# Reshaping a nanobody against the RelE toxin

The target is RelE from Streptomyces, an mRNA-degrading endonuclease and the toxin of the RelBE toxin-antitoxin system.

Target sequence: MSQVIWERAAKNALTRYTKDDPAGVDQVLDSVNLLPRDPRPSGALDCGGGKYRIHVGRYRVWYTIRQNKPVVIAIDLVGRVR

The binder is a nanobody of 118 residues, starting from this sequence: QVQLVESGGGLVQPGGSLRLSCAASGFTISEKFMTWVRQAPGKGPEWIAVISADGLILRTDSTKGRFTISRDNAKNTLYLQMTSLKPEDTALYYCAKLLSGSRSKYYRGPGTQVTVSS

In silico complex, binder last:
């Protein structure tokens, strides 16, 4: 069972970005939902302490791998490059 | 052909409830980022809620949790449950699907009018 948990800050950011870039938010969601199957994709930056960052278009997604059986991915923050 | 048809609007008193429906054909709603948008007279469009393919729900703060988006995948239908309706909720409500290859364009239905008045 794959599992993605969205922390409050990350959901609030998605809510703000959806107002003017719903296509970009949709792309973020597509990429994040692949993480339980591949928690450390080749493009992920290892930030230490079980924390990682990936890039999706203009977006940067910080996440934590909390468990390995089952895999739990916690999305901590989403940011957008201008 | 992609088609979205909204229904369930009407005249309702303040404090009342309505459930709007958006029947989709020509695509599978559970595979798409779907949204409800409203447009009041003289105002620009305001997104209200979205549901992602994987079921993540995002809601605008302006409705203060009174509106809930959902879907029935077997009926290929999107819903908006509205409660504690207020006169400022009066608007044309429509559902929308993101157009392929577009960053900001949606295919939308004709909408259903909600009028909240005593």
């Amino acid at each position: 069972m794959s599992q993605v948990i969205w922390e409050r800050a990350a959901k609030n950011a998605l809510t703000r970005y959806t107002k003017d870039d719903p296509a970009g938010v949709d792309q973020v969601l597509d990429s994040v939902n692949l993480l339980p199957r591949d928690p450390r994709p080749s493009g992920a930056l290892d930030c230490g302490g079980g924390k990682y960052r990936i890039h999706v278009g203009r977006y940067r997604v910080w996440y934590t791998i909390r468990q390995n059986k089952p895999v739990v991915i916690a999305i901590d923050l989403v940011g957008r490059v201008r | 052909q992609v088609q979205l048809v909204e229904s369930g609007g009407g005249l309702v008193q303040p404090g009342g409830s309505l459930r709007l429906s958006c029947a989709a054909s020509g695509f599978t709603i559970s595979e798409k980022f779907m949204t409800w948008v409203r447009q009041a007279p003289g105002k620009g469009p305001e997104w209200i809620a979205v549901i992602s393919a994987d079921g993540l729900i995002l809601r605008t703060d302006s409705t203060k949790g009174r509106f809930t988006i959902s879907r029935d995948n077997a009926k290929n239908t999107l819903y908006l449950q509205m409660t504690s309706l207020k006169p400022e909720d009066t608007a044309l409500y429509y559902c929308a699907k993101l157009l392929s290859g577009s960053r900001s364009k949606y295919y939308r239905g004709p909408g259903t009018q909600v009028t909240v008045s005593s």

The site on RelE is mostly helical, running from K11 to N33, with W6 contributed by a strand. Numbering is sequential along each chain and follows no antibody scheme. All structures and binding outcomes here are predictions from a modelled interface, not measurements. Each variant is compared with the parent sequence, the best design up to that point.

1. F33->N, in CDR1, gives a far better predicted binder. The starting nanobody has no reliable placement on RelE, but the asparagine hydrogen-bonds to target D26 and D30, as well as the backbone of D26, and rests against target L29. Its amide can donate hydrogen bonds to acidic groups, which a phenyl ring cannot, and this probably anchors the loop. The variant becomes the parent sequence.

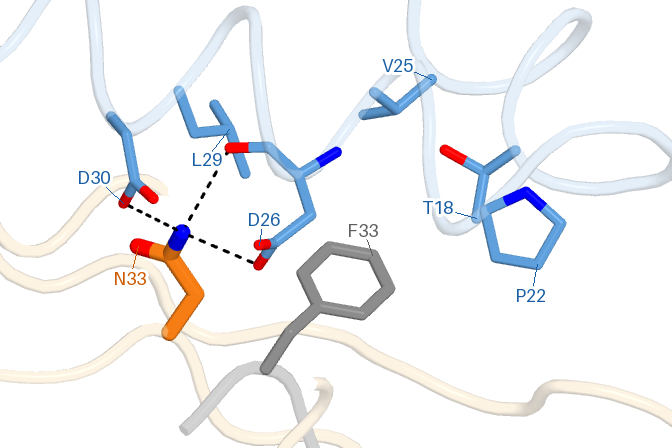
F33->N, with the old side chain gray, the new one orange, and target residues including D26, L29 and D30 blue. Only one of the repeated predictions is pictured each time, with dashes for its possible hydrogen bonds; a bond that most other predictions lack is treated as absent in the text.

2. With N33->M/S52->A/R103->G, computed binding goes down sharply. In the parent sequence, N33 bonds to the target aspartates, S52 in CDR2 lies against target L29, and R103 in CDR3 has no consistent partner. The variant cannot be placed with confidence. Losing the amide is a plausible cause, though the three changes are not separated here.

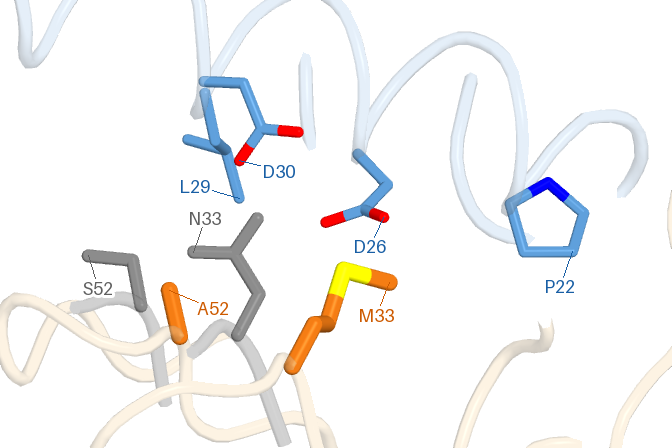
N33->M/S52->A beside target P22, D26, L29 and D30.

3. L58->T, in CDR2, makes the modelled interaction much weaker. Leucine packs against target L14, whereas threonine leaves no dependable binding arrangement. The shorter, more polar side chain probably cannot replace that hydrophobic contact.

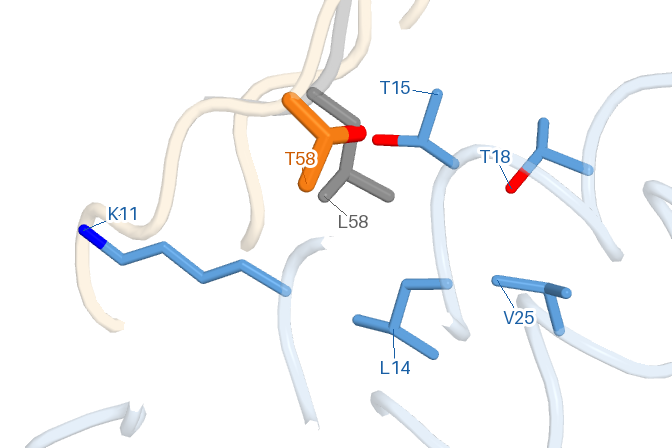
L58->T near target K11, L14, T15 and T18.

4. After N33->D, predicted affinity falls steeply, and the nanobody's position becomes uncertain. Aspartate has nearly the shape of asparagine, but it replaces a hydrogen-bond donor with a negative charge, which target D26 and D30 likely repel.

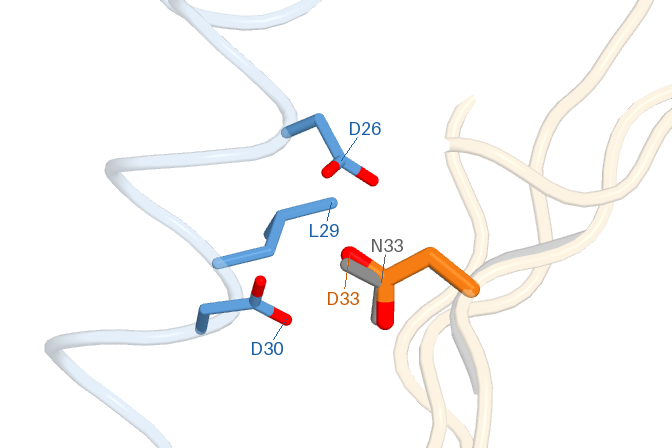
N33->D laid onto the pose of the parent sequence, with target D26, L29 and D30.

5. S52->A/D54->Q/L98->Y is a better predicted binder and becomes the parent sequence. In CDR2, alanine keeps serine's contact with target L29. Binder D54 grazes target V4, W6 and N33, while Q54 grazes only the last. In CDR3, tyrosine retains leucine's packing against target P22 and D26 and adds A23. The broad ring may cover the helix more fully, but no single change can be credited.

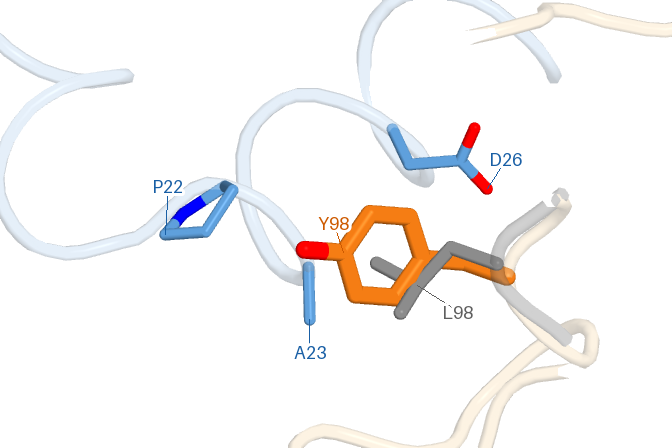
L98->Y with target P22, A23 and D26.

6. S102->G, in CDR3, leaves computed binding about the same and is not kept. Serine only brushes target A23 and Q27, and glycine still brushes Q27, so there seems little to lose here.

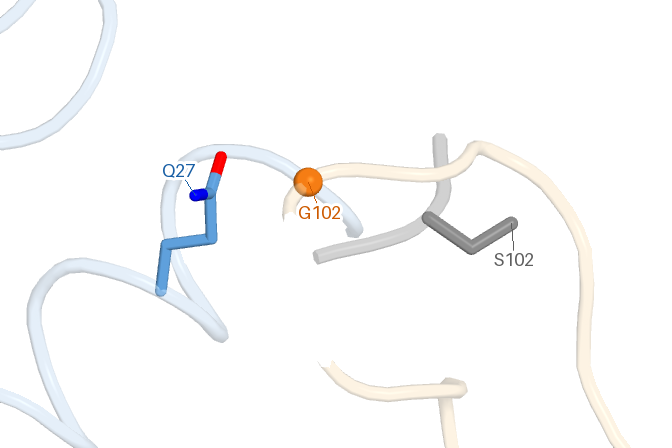
S102->G beside target Q27.

7. With L56->F, in CDR2, predicted affinity holds steady. Leucine lies against target W6 and K11, and phenylalanine also reaches L14 and L29. Meanwhile, binder V50 takes over from A52 in packing against target L29. The ring may redistribute packing more than improve it, and the parent sequence keeps leucine.

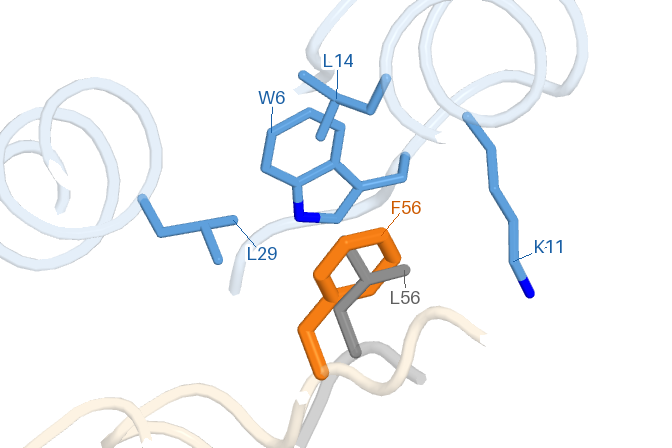
L56->F among target W6, K11, L14 and L29.

8. L58->E produces a far poorer predicted binder, with no trustworthy placement. Where leucine meets target L14, glutamate would bring a charge to a nonpolar surface, probably at a high cost in shedding its water.

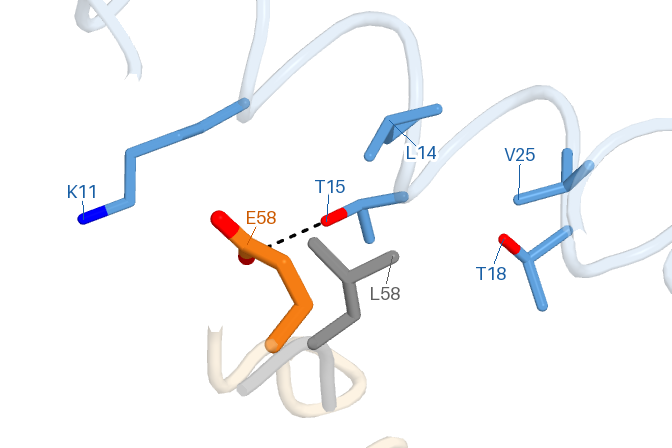
L58->E with target K11, L14, T15 and V25.

9. For N33->R/A52->G/R103->Y, the modelled interaction gets much weaker and no clear pose emerges. The replaced residues supply, in order, the bonds to the target aspartates, packing against target L29, and a faint touch on target A23. Arginine might seem suited to an acidic patch, yet it may be too long for this spot. The accompanying changes leave that uncertain.

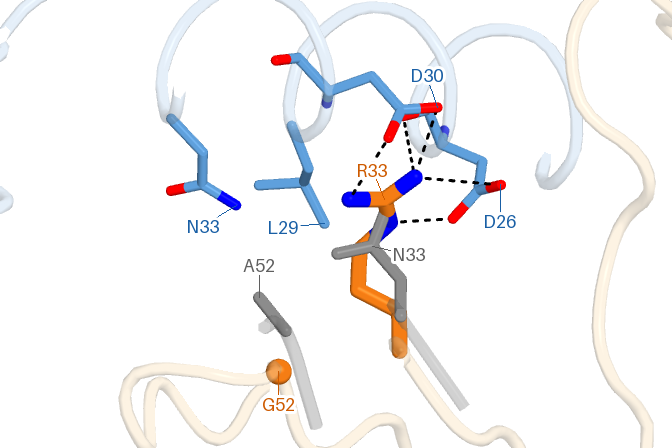
N33->R/A52->G near target D26, L29, D30 and N33.

10. N33->Y/A52->S/K105->S sends computed binding far down, again without a reliable complex. K105, in CDR3, has no lasting target contact to lose, and serine at 52 is tolerated in an earlier parent sequence. Suspicion therefore falls on the ring at 33, which replaces the amide and resembles the starting phenylalanine.

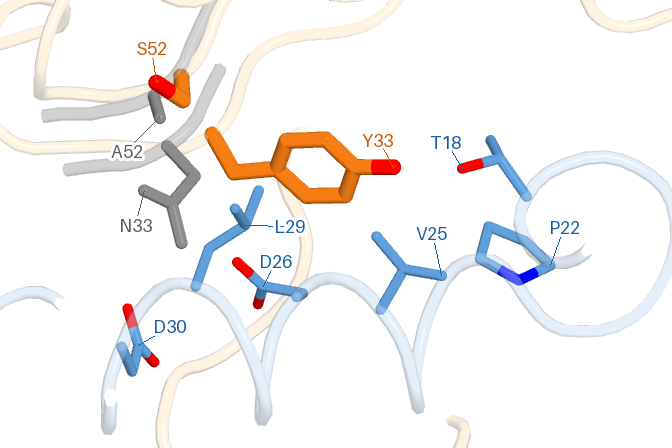
N33->Y/A52->S with target P22, V25, D26, L29 and D30.

11. G101->S, in CDR3, is about as good a predicted binder as the parent sequence. Serine settles against target Q27, which glycine only skims, but the closer contact brings no evident benefit. Glycine stays.

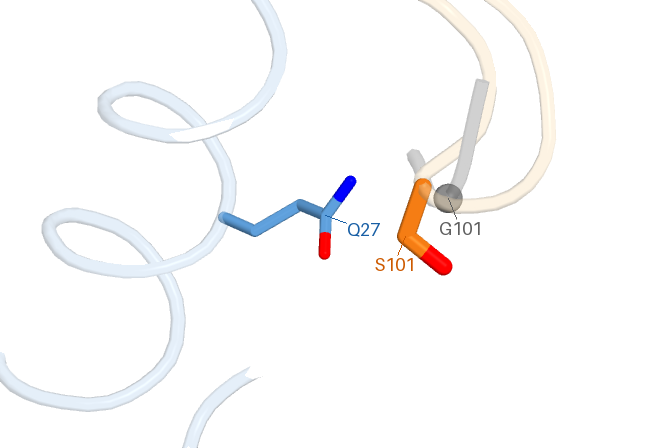
G101->S next to target Q27.

12. With N33->M/Q54->S/Y98->G, predicted affinity drops a long way, and the pose is no longer well defined. The changes remove the amide at 33, shorten a side chain that grazes target N33, and delete the ring covering target P22, A23 and D26. Lost hydrogen bonds and lost packing may both contribute.

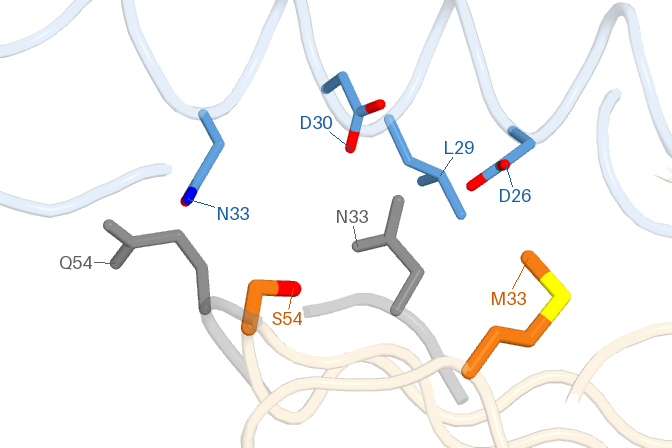
N33->M/Q54->S beside target D26, L29, D30 and N33.

13. L58->Q greatly weakens the modelled interaction. Glutamine gives up the packing against target L14 and hydrogen-bonds to target T15 and the backbone of K11. Binder N33 also gains a bond to target N33, and binder Q54 to that residue's backbone. Together with threonine and glutamate, this suggests that position 58 needs hydrophobic contact. New hydrogen bonds can be worth little when they merely replace bonds to water.

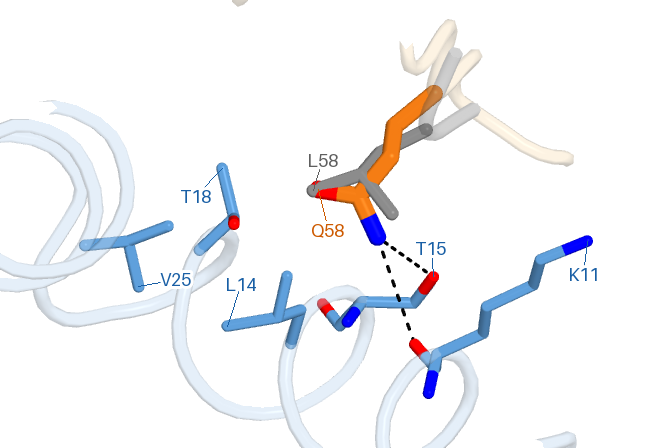
L58->Q among target K11, L14, T15 and T18.

14. After R103->K, computed binding is essentially unchanged. Both side chains are long and positive, and both make only glancing contact with target A23. Arginine is retained.

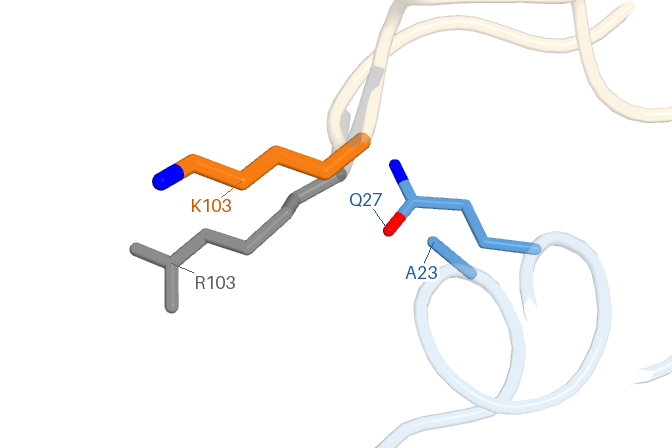
R103->K near target A23 and Q27.

15. R59->T, in CDR2, leaves predicted affinity level and is not carried forward. Either residue just reaches target T15, so arginine's length and charge appear to add little.

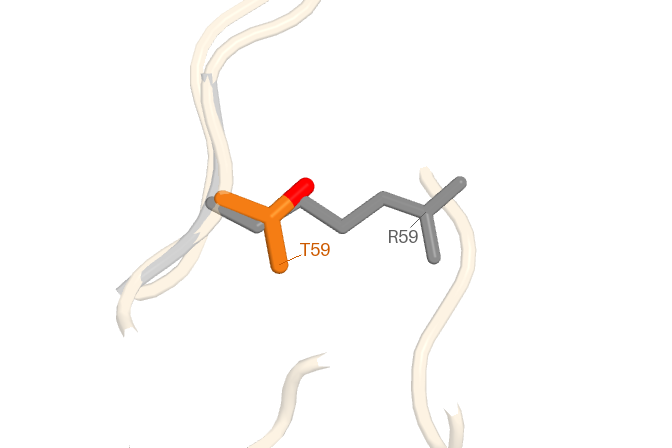
R59->T, with no target residue close enough to be drawn.

16. N33->M on its own gives a far poorer predicted binder. Methionine fits against target P22, D26 and L29, but the hydrogen bonds to D26 and D30 vanish, and binder Y98 loses its packing against target D26. Nonpolar contact apparently cannot replace the amide. This change could account for much of the decline in variants 2 and 12.

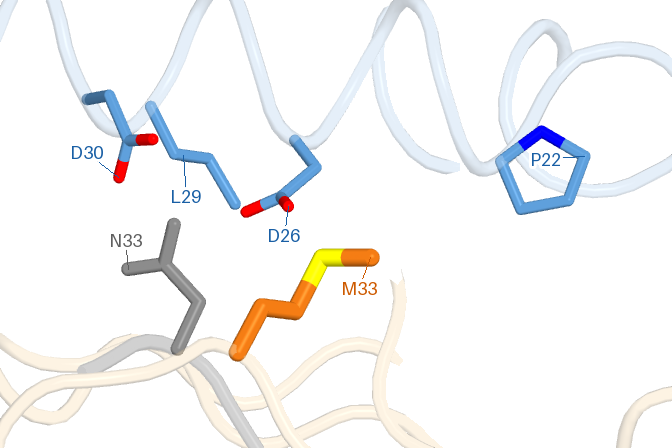
N33->M with target P22, D26, L29 and D30.

17. With G101->A, the modelled interaction is about as strong as before. Alanine keeps glycine's light touch on target Q27 and adds one on A23. As with serine, a small side chain seems tolerated without being useful, and glycine remains.

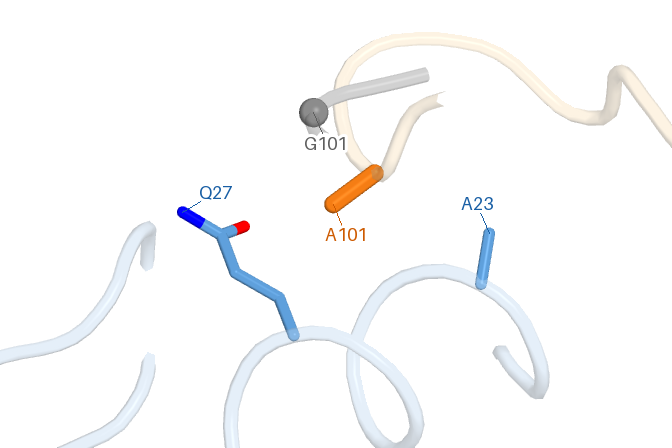
G101->A beside target A23 and Q27.

18. V50->S, in CDR2, makes predicted affinity rise and is kept. Valine only grazes target L29, and serine has no persistent target contact, while binder N33 gains packing against target D26. The smaller residue may let its neighbours settle more closely, but its own contacts do not explain the gain.

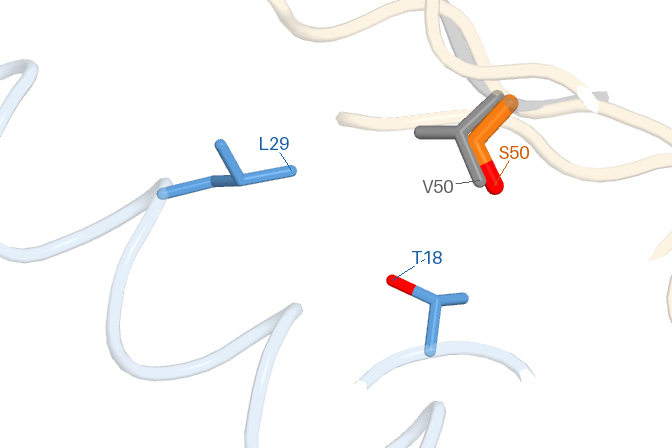
V50->S near target T18 and L29.

The best design overall is variant 18, a far better predicted binder than the start, with a confidently modelled interface. It carries F33->N/V50->S/S52->A/D54->Q/L98->Y.

Final sequence: QVQLVESGGGLVQPGGSLRLSCAASGFTISEKNMTWVRQAPGKGPEWIASIAAQGLILRTDSTKGRFTISRDNAKNTLYLQMTSLKPEDTALYYCAKYLSGSRSKYYRGPGTQVTVSS

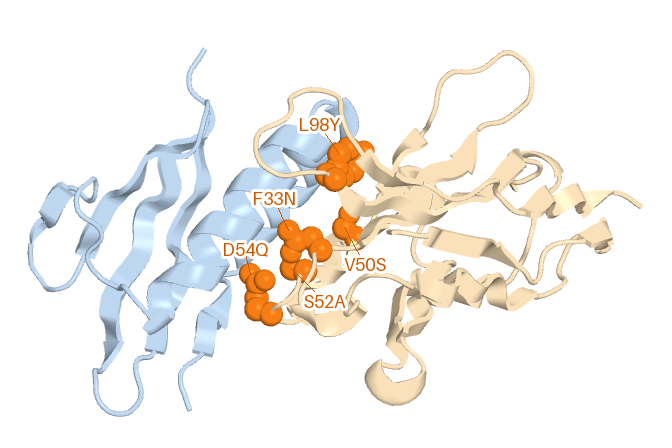
The whole final complex, with the target pale blue, the binder pale orange, and side chains that differ from the start as orange spheres.

Against this face of RelE, the predictions most clearly favor two binder residues: asparagine at 33, a compact, neutral amide bonding to target D26 and D30, and hydrophobic leucine at 58, against target L14. Around them, binder A52 meets target L29, leucine or phenylalanine at 56 covers target W6 and K11, and the ring of Y98 spans target P22, A23 and D26, although the contributions of A52 and Y98 are not isolated. In the framework, W47 lies against target T15, T18 and K19, and D61 forms a salt bridge with target K19; neither position is varied.

The predictions also prefer serine to valine at binder position 50, and are indifferent to the changes tried at 59 and 101 to 103. They argue against acidic, bulky or nonpolar replacements at 33, and against polar or charged side chains at 58, even when these bring new hydrogen bonds.